# Side-chain changes in a minibinder against a Patescibacteria nucleotidyltransferase domain

A phenylalanine on a short helix offered the binder a nonpolar foothold beside a cluster of aspartates. It belonged to the target, a polymerase beta nucleotidyltransferase domain-containing protein from the Patescibacteria group, whose sequence here may represent a single domain. All structures and binding outcomes below were computational estimates, and none was measured.

Target sequence: MLDEKTINEIKKIIFKYVDGQKDKVFIFGSRATGDGRKFSDVDIGIKSTRELKGEILINIKDACEESNIPYNIDIVDFSNVSKEFSNLALKKIIKLN

Starting 64-residue minibinder: PPFRFKVFEVNGRIFVAAERRLPGGEEEVALFKVESPRFAERLRSGDPEARRRAERIVERRRNQ

Backbone model:
């Protein structure tokens, strides 16, 4: 469902705001576990050693909305989620870096 | 073996995880976002109809 051009556009935007050397960025949820729905959100997880500022998340969402990406991008800060949720979600991901 | 369902609220989103352990010890996990808070609450509270609906969602996705 996600083509390589769309994935590369997503990466280009995200890595303007997130450190690709230190932070882990990945697709999780239904697109990683094979949901198959054409218009599902693209759920992006960011795992950092620090809690991301809400401003960063807003900037990424705004940049995605101004782009040609034809999907809603939903970003979850994995420094903020329960360990149980993180362990489950990380079982099937698509790495972006 | 039947799936166990867990509901997670994550920064204003609702995710349902379906887990089961296969013979031989392998674990299967499906993780999907749901948009209905009522469905999620019924599932969390053990409502049998909500459980059957969640099972159908997981089985439908596995059978494509």
């Amino acid at each position: 469902m996600l083509d390589e051009k769309t994935i590369n556009e997503i990466k280009k935007i995200i890595f303007k705001y997130v450190d690709g050397q230190k932070d882990k960025v990945f697709i999780f949820g239904s697109r990683a576990t094979g949901d198959g729905r054409k218009f599902s959100d693209v759920d992006i997880g960011i795992k950092s050693t620090r809690e991301l500022k809400g401003e960063i998340l807003i900037n990424i969402k705004d940049a995605c909305e101004e782009s040609n990406i034809p999907y809603n991008i939903d970003i979850v800060d994995f420094s903020n989620v329960s360990k149980e949720f993180s362990n489950l979600a990380l079982k099937k991901i698509i790495k972006l870096n | 073996p039947p799936f166990r369902f867990k509901v997670f609220e994550v920064n204003g989103r609702i995710f349902v995880a379906a887990e089961r352990r296969l013979p031989g010890g392998e674990e299967e996990v499906a993780l999907f976002k749901v948009e209905s808070p009522r469905f999620a609450e019924r599932l969390r509270s053990g409502d049998p109809e909500a459980r059957r609906r969640a099972e159908r969602i997981v089985e439908r996705r596995r059978n494509q």

In the starting model, binder residues F8, V10, F15 and L31 surrounded that phenylalanine, target F85. Binder R13 and K33 faced the aspartate cluster of D41, D43 and D74. Each mutant was built on the best design so far and compared with it. All changes were in the binder.

## The sheet and its connecting loop

N11Q was predicted to be beneficial. In the loop between binder strands 1 and 2, N11 had only grazed target V76 and D77. Glutamine packed against D77 and hydrogen-bonded to the backbone of D77 and N80, although binder R13 lost its packing on D74. The extra methylene probably brought the amide within reach of the target's main chain. This mutant became the best design so far.

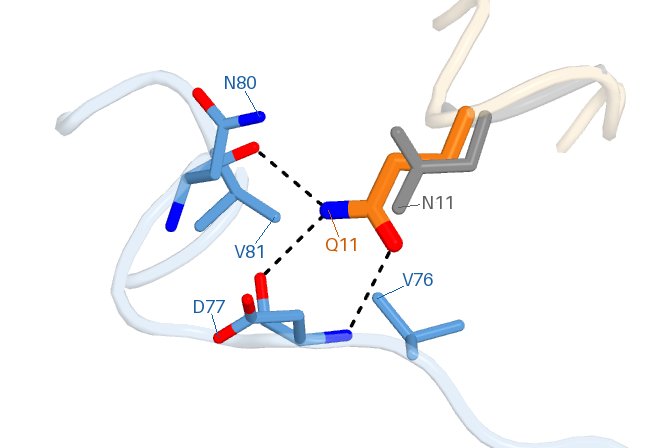
N11Q near target V76, D77, N80 and V81, with the old side chain in gray, the new one in orange and target residues in blue. These views use one predicted model apiece and draw its polar contacts as dashes; some don't hold up in repeat predictions, and the text doesn't count them.

L31H was predicted to be strongly deleterious. On strand 3, L31 had packed against target F28, G29, F85 and A89 while its backbone hydrogen-bonded to that of S30. Histidine touched G29, T33 and A89, but lost both phenylalanines and the backbone bond. A polar ring may have fitted this largely nonpolar recess poorly and disturbed the main-chain pairing. Leucine was retained.

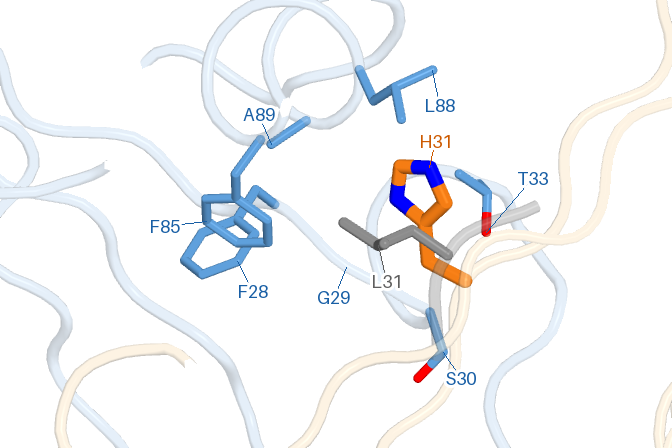
L31H with target F28, G29, S30, T33, F85 and A89.

The Q11M/L31D mutant was predicted to bind far more weakly, and it adopted a different pose. M11 lay against target L88 and K91, away from the backbone groups that glutamine had engaged. D31 left the recess and the S30 pairing, instead hydrogen-bonding to S82 and packing on S82 and F85. The cost of burying a carboxylate could explain the rearrangement, but this mutant did not separate the two changes. Neither was kept.

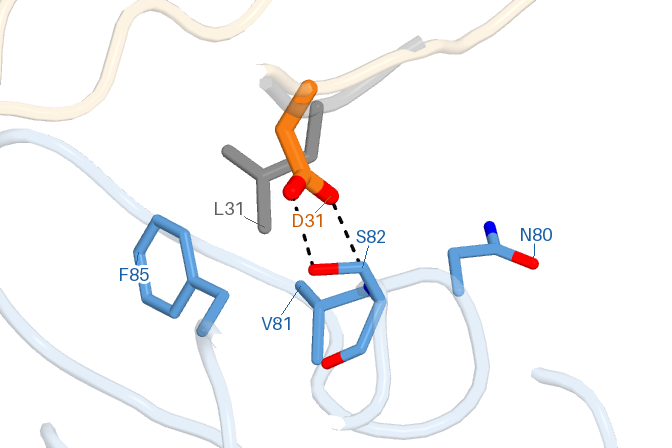
L31D near target N80, V81, S82 and F85, with the old binder laid onto the new pose.

## The second helix and the nonpolar patch

R61K was predicted to be neutral. From binder helix 2, R61 had packed on target D35 while lying close to the similarly charged R37. Lysine rested on S30 instead, exchanging one contact for another while keeping a positive charge at this position. The change was not adopted.

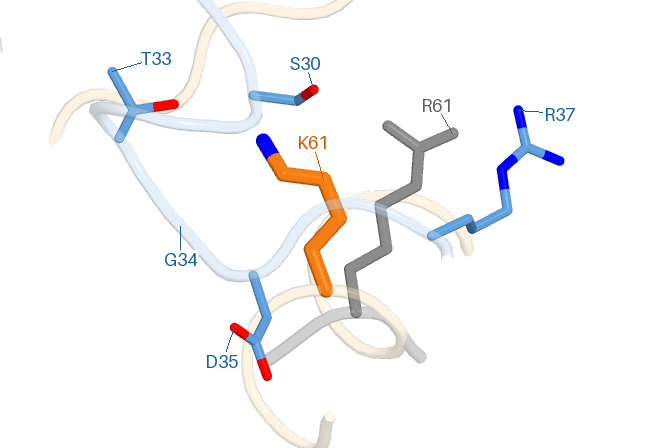
R61K beside target S30, T33, D35 and R37.

F8W likewise left predicted binding about the same. On strand 1, F8 had covered target E84, F85 and L88. Tryptophan kept F85 and L88 but lost E84, and binder K33 gained packing on D43. The patch apparently accepted a larger aromatic ring without rewarding it, and phenylalanine stayed.

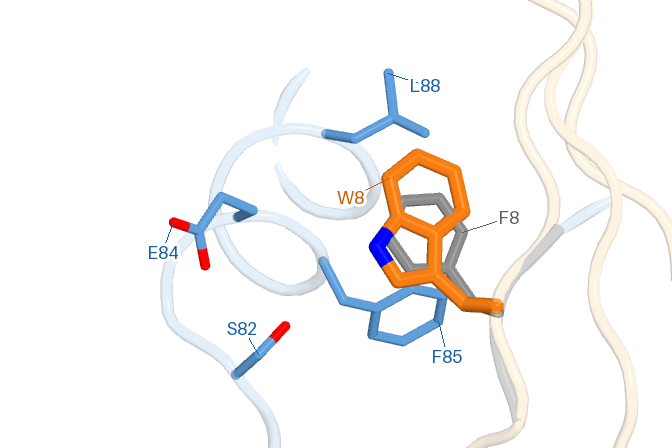
F8W against target E84, F85 and L88.

For R62K, the prediction was neutral. This helix 2 arginine had made only a glancing contact with target D35, and lysine had no stable partner. Elsewhere, binder V29 picked up packing on K91. Position 62 seemed too peripheral for a conservative change to matter, and arginine was retained.

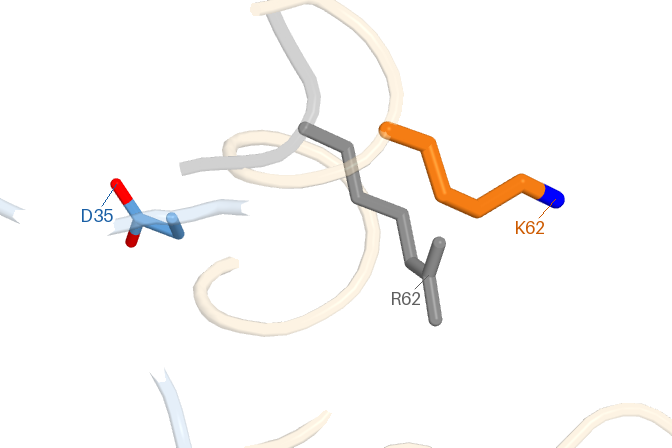
R62K near target D35.

Q11M/A17W was predicted to have little net effect. M11 gave up the glutamine's hydrogen bonds but packed on target V76 and D77. On strand 2, where A17 had scarcely reached L88, tryptophan contacted L88 and K91. Binder V10 also gained V81, while binder E19 lost L88. Added packing may have offset the missing hydrogen bonds. Because methionine at 11 was tolerated here, L31D became the likelier cause of the earlier Q11M/L31D result. The best design so far still carried N11Q alone.

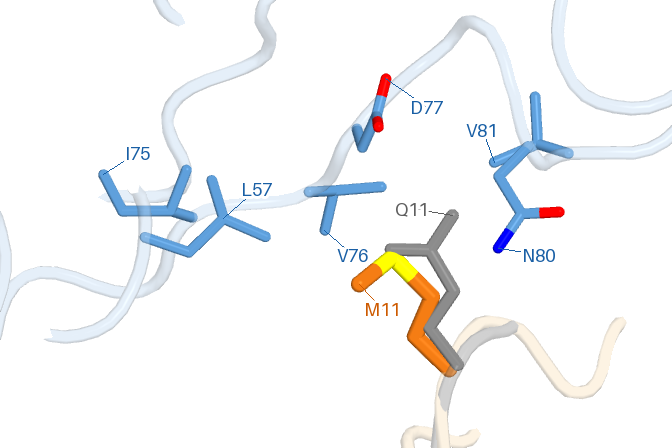
Q11M alongside target I75, V76, D77 and N80.

## The aspartate cluster and its surroundings

F8G/K33Y was predicted to be severely deleterious. The model could not place this mutant reliably on the target, so no new contacts could be assigned. Glycine removed the ring that had covered target E84, F85 and L88, and may also have destabilized strand 1. Tyrosine removed the strand 3 charge that had formed salt bridges with D41, D43 and D74. Either loss could have been responsible, and both changes were discarded.

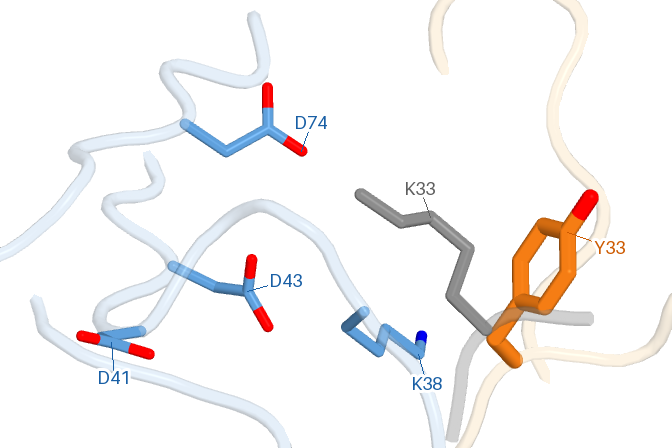
K33Y with target K38, D41, D43 and D74.

R13Q was predicted to weaken binding. Reaching from strand 2, R13 had formed a salt bridge with target D74, hydrogen-bonded to the I75 backbone and packed on V76. The shorter, uncharged glutamine merely brushed D74. Binder Q11 and K33 also lost packing on D77 and D41, respectively, although V29 gained K91. This acidic surface probably favored both the reach and the charge of arginine, which was kept.

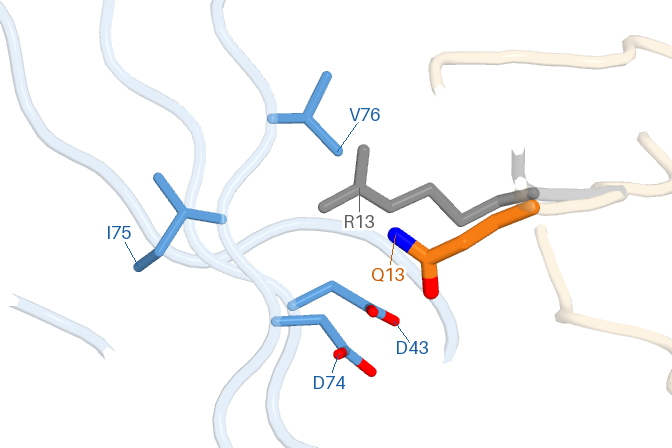
R13Q facing target D43, D74, I75 and V76.

The F15Y/L31V mutant was predicted to bind more tightly, with a shift in pose. On strand 2, Y15 preserved the phenylalanine's packing on target F28, D43 and F85, added V76 and hydrogen-bonded to D43. Tyrosine plausibly suited this boundary between aromatic and acidic residues because its ring served one side and its hydroxyl the other. V31 no longer reached F28 or F85, but kept G29, A89 and the backbone bond to S30, which both H31 and D31 had lost.

Elsewhere, binder R13 regained packing on D74 and V29 packed on L88 and K91, while E19 and R61 lost their packing on L88 and D35, respectively. Neither change was tested alone, so the gain belonged to the pair. Both joined N11Q in the best design so far.

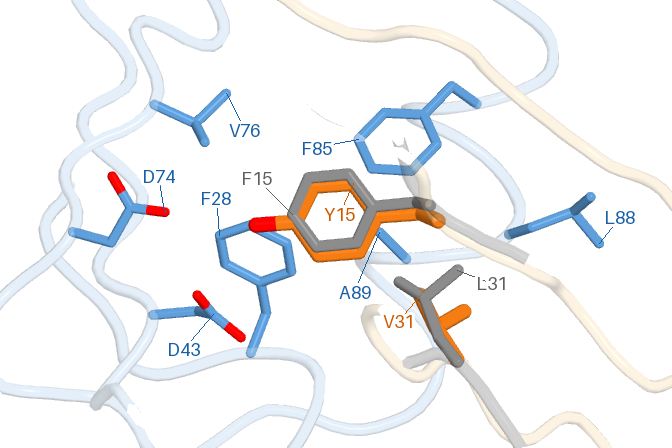
F15Y/L31V among target F28, D43, V76, F85 and A89.

## The rim of the interface

E27Q was predicted to make no appreciable difference. In this comparison, E27 on strand 3 was only marginally in contact with target K91, and glutamine formed a hydrogen bond to that lysine. Such a bond at the rim probably gained little over contact with water. Glutamate remained.

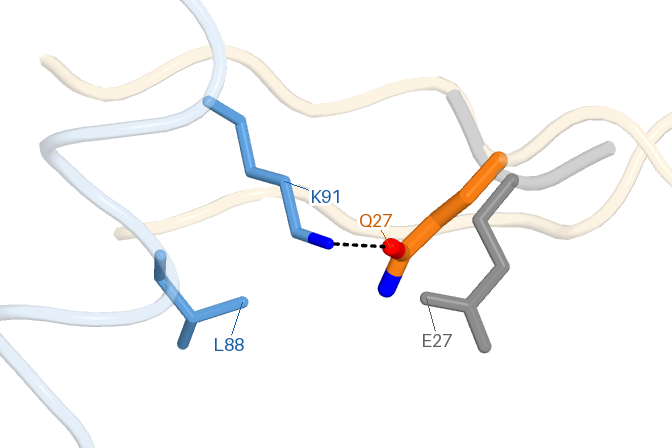
E27Q near target L88 and K91.

The prediction for R61L was beneficial. In the shifted pose, R61 had only skimmed target G29 and S30, whereas leucine packed on S30. Binder Q64 also gained packing on D35 and a hydrogen bond to its backbone, although binder R60 came near the positive charge of R37. Lysine at 61 had reached S30 in an earlier background with no predicted benefit, suggesting that leucine's compact, uncharged character mattered more than the contact alone. R61L was carried forward.

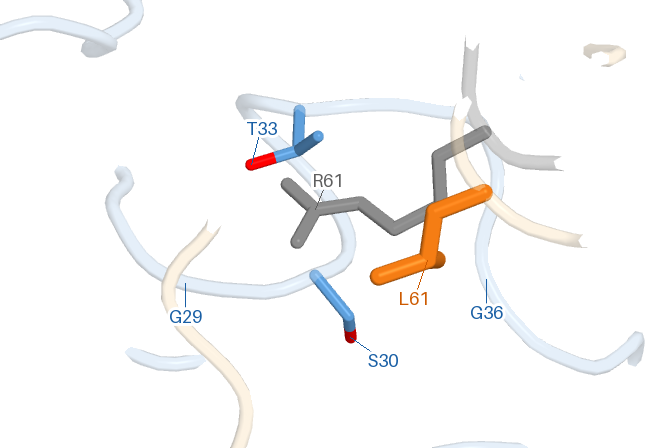
R61L beside target G29, S30, T33 and G36.

F3Y/R56E was predicted to be neutral. Neither position 3, in the binder's N-terminal loop, nor position 56, in helix 2, made a lasting contact with the target before or after the change. This probably explained why even a charge reversal was tolerated. Neither change was retained.

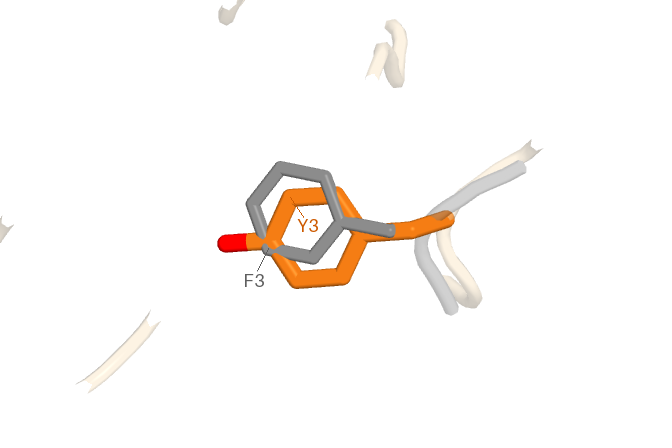
F3Y, with no target residue close enough to be drawn.

With A17K, binding was predicted to be weaker. A17 had by then come to pack on target L88, and lysine did so too. However, binder E27 lost a salt bridge to K91 seen in the parent model, V29 lost L88, and Q64 lost its hydrogen bond to the D35 backbone, while V31 gained L88. Tryptophan had been tolerated at 17 in an earlier double mutant, so size alone was an unlikely explanation. A positive charge against L88 and near K91 may have been the problem. Alanine was kept.

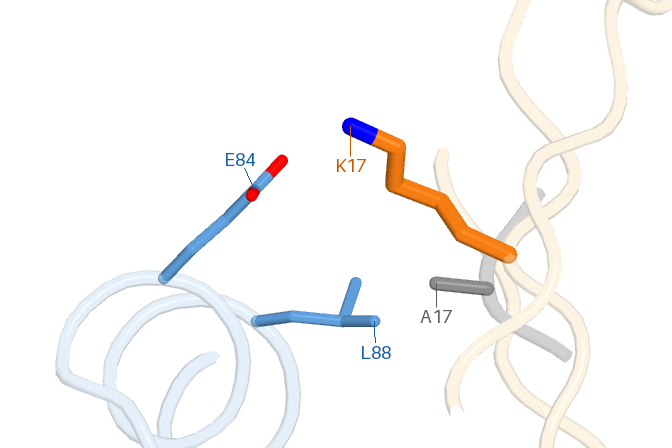
A17K near target E84 and L88.

P48E had no notable effect on predicted binding. Neither proline nor glutamate at this helix 2 position contacted the target consistently, so the added charge had no evident partner. The best design so far was unchanged.

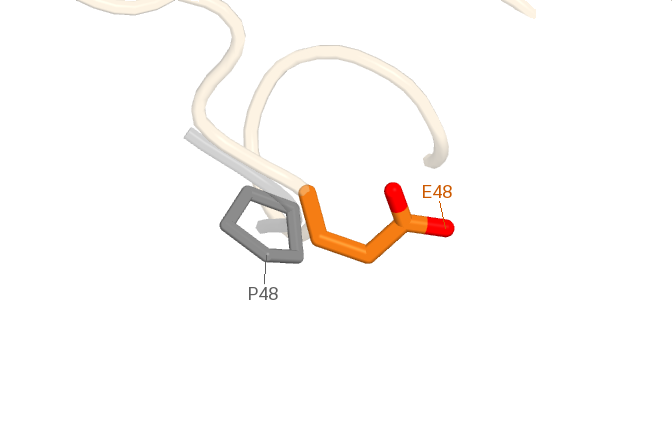
P48E, with no target residue within drawing range.

F8M/L61Y was predicted to be deleterious. M8 contacted target E84, F85 and L88, as phenylalanine had, and Y61 extended beyond S30 to G36 and R37. Binder E19 and V31 gained packing on L88, but V31 lost G29 and Q64 lost its hydrogen bond to the D35 backbone. A flexible methionine may have covered the patch less well, or the bulky tyrosine may have displaced the binder's C-terminal end. The contacts did not settle which, and neither change was kept.

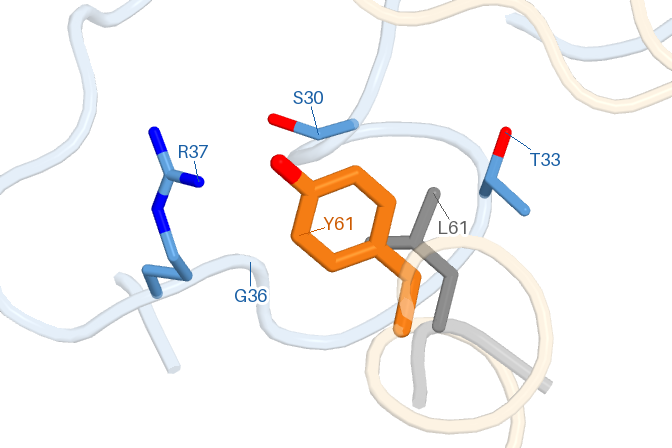
L61Y with target S30, T33, G36 and R37.

## The assembled interface

The best design overall carried N11Q/F15Y/L31V/R61L. It was predicted to bind far more tightly than the starting design, and its interface was modelled with confidence.

Final sequence: PPFRFKVFEVQGRIYVAAERRLPGGEEEVAVFKVESPRFAERLRSGDPEARRRAERIVERLRNQ

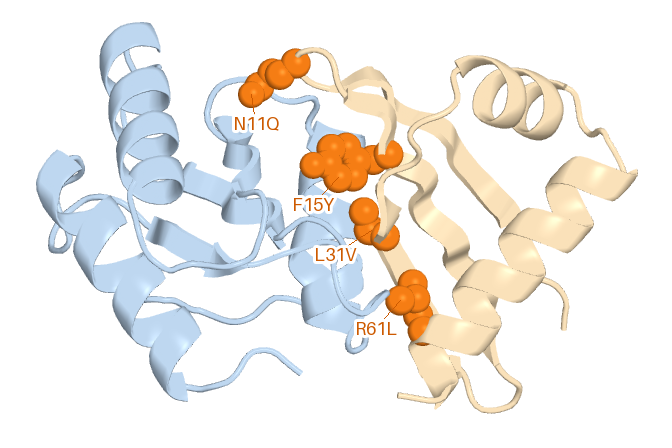
The final complex, with the target in pale blue, the binder in pale orange and side chains that differ from the start as orange spheres.

The predictions favored nonpolar coverage of target F85 and L88 together with positive charge at the aspartate cluster. An aromatic residue at binder position 8, supported by V10, A17 and V29, covered the patch, and tryptophan offered no advantage over phenylalanine. Arginine was preferred at 13, facing D74. K33 paired with D41, D43 and D74, although its contribution was never isolated. Between these surfaces, the favored combination was tyrosine at 15, hydrogen-bonded to D43, and valine at 31, with its backbone paired to S30.

At the edges, the models favored glutamine over asparagine at 11, reaching the backbone of target D77 and N80, and a compact nonpolar side chain at 61 against S30. They argued against histidine and probably aspartate at 31, glutamine at 13, lysine at 17, and the combinations F8G/K33Y and F8M/L61Y. The changes tried at binder positions 3, 27, 48, 56 and 62 offered no predicted gain.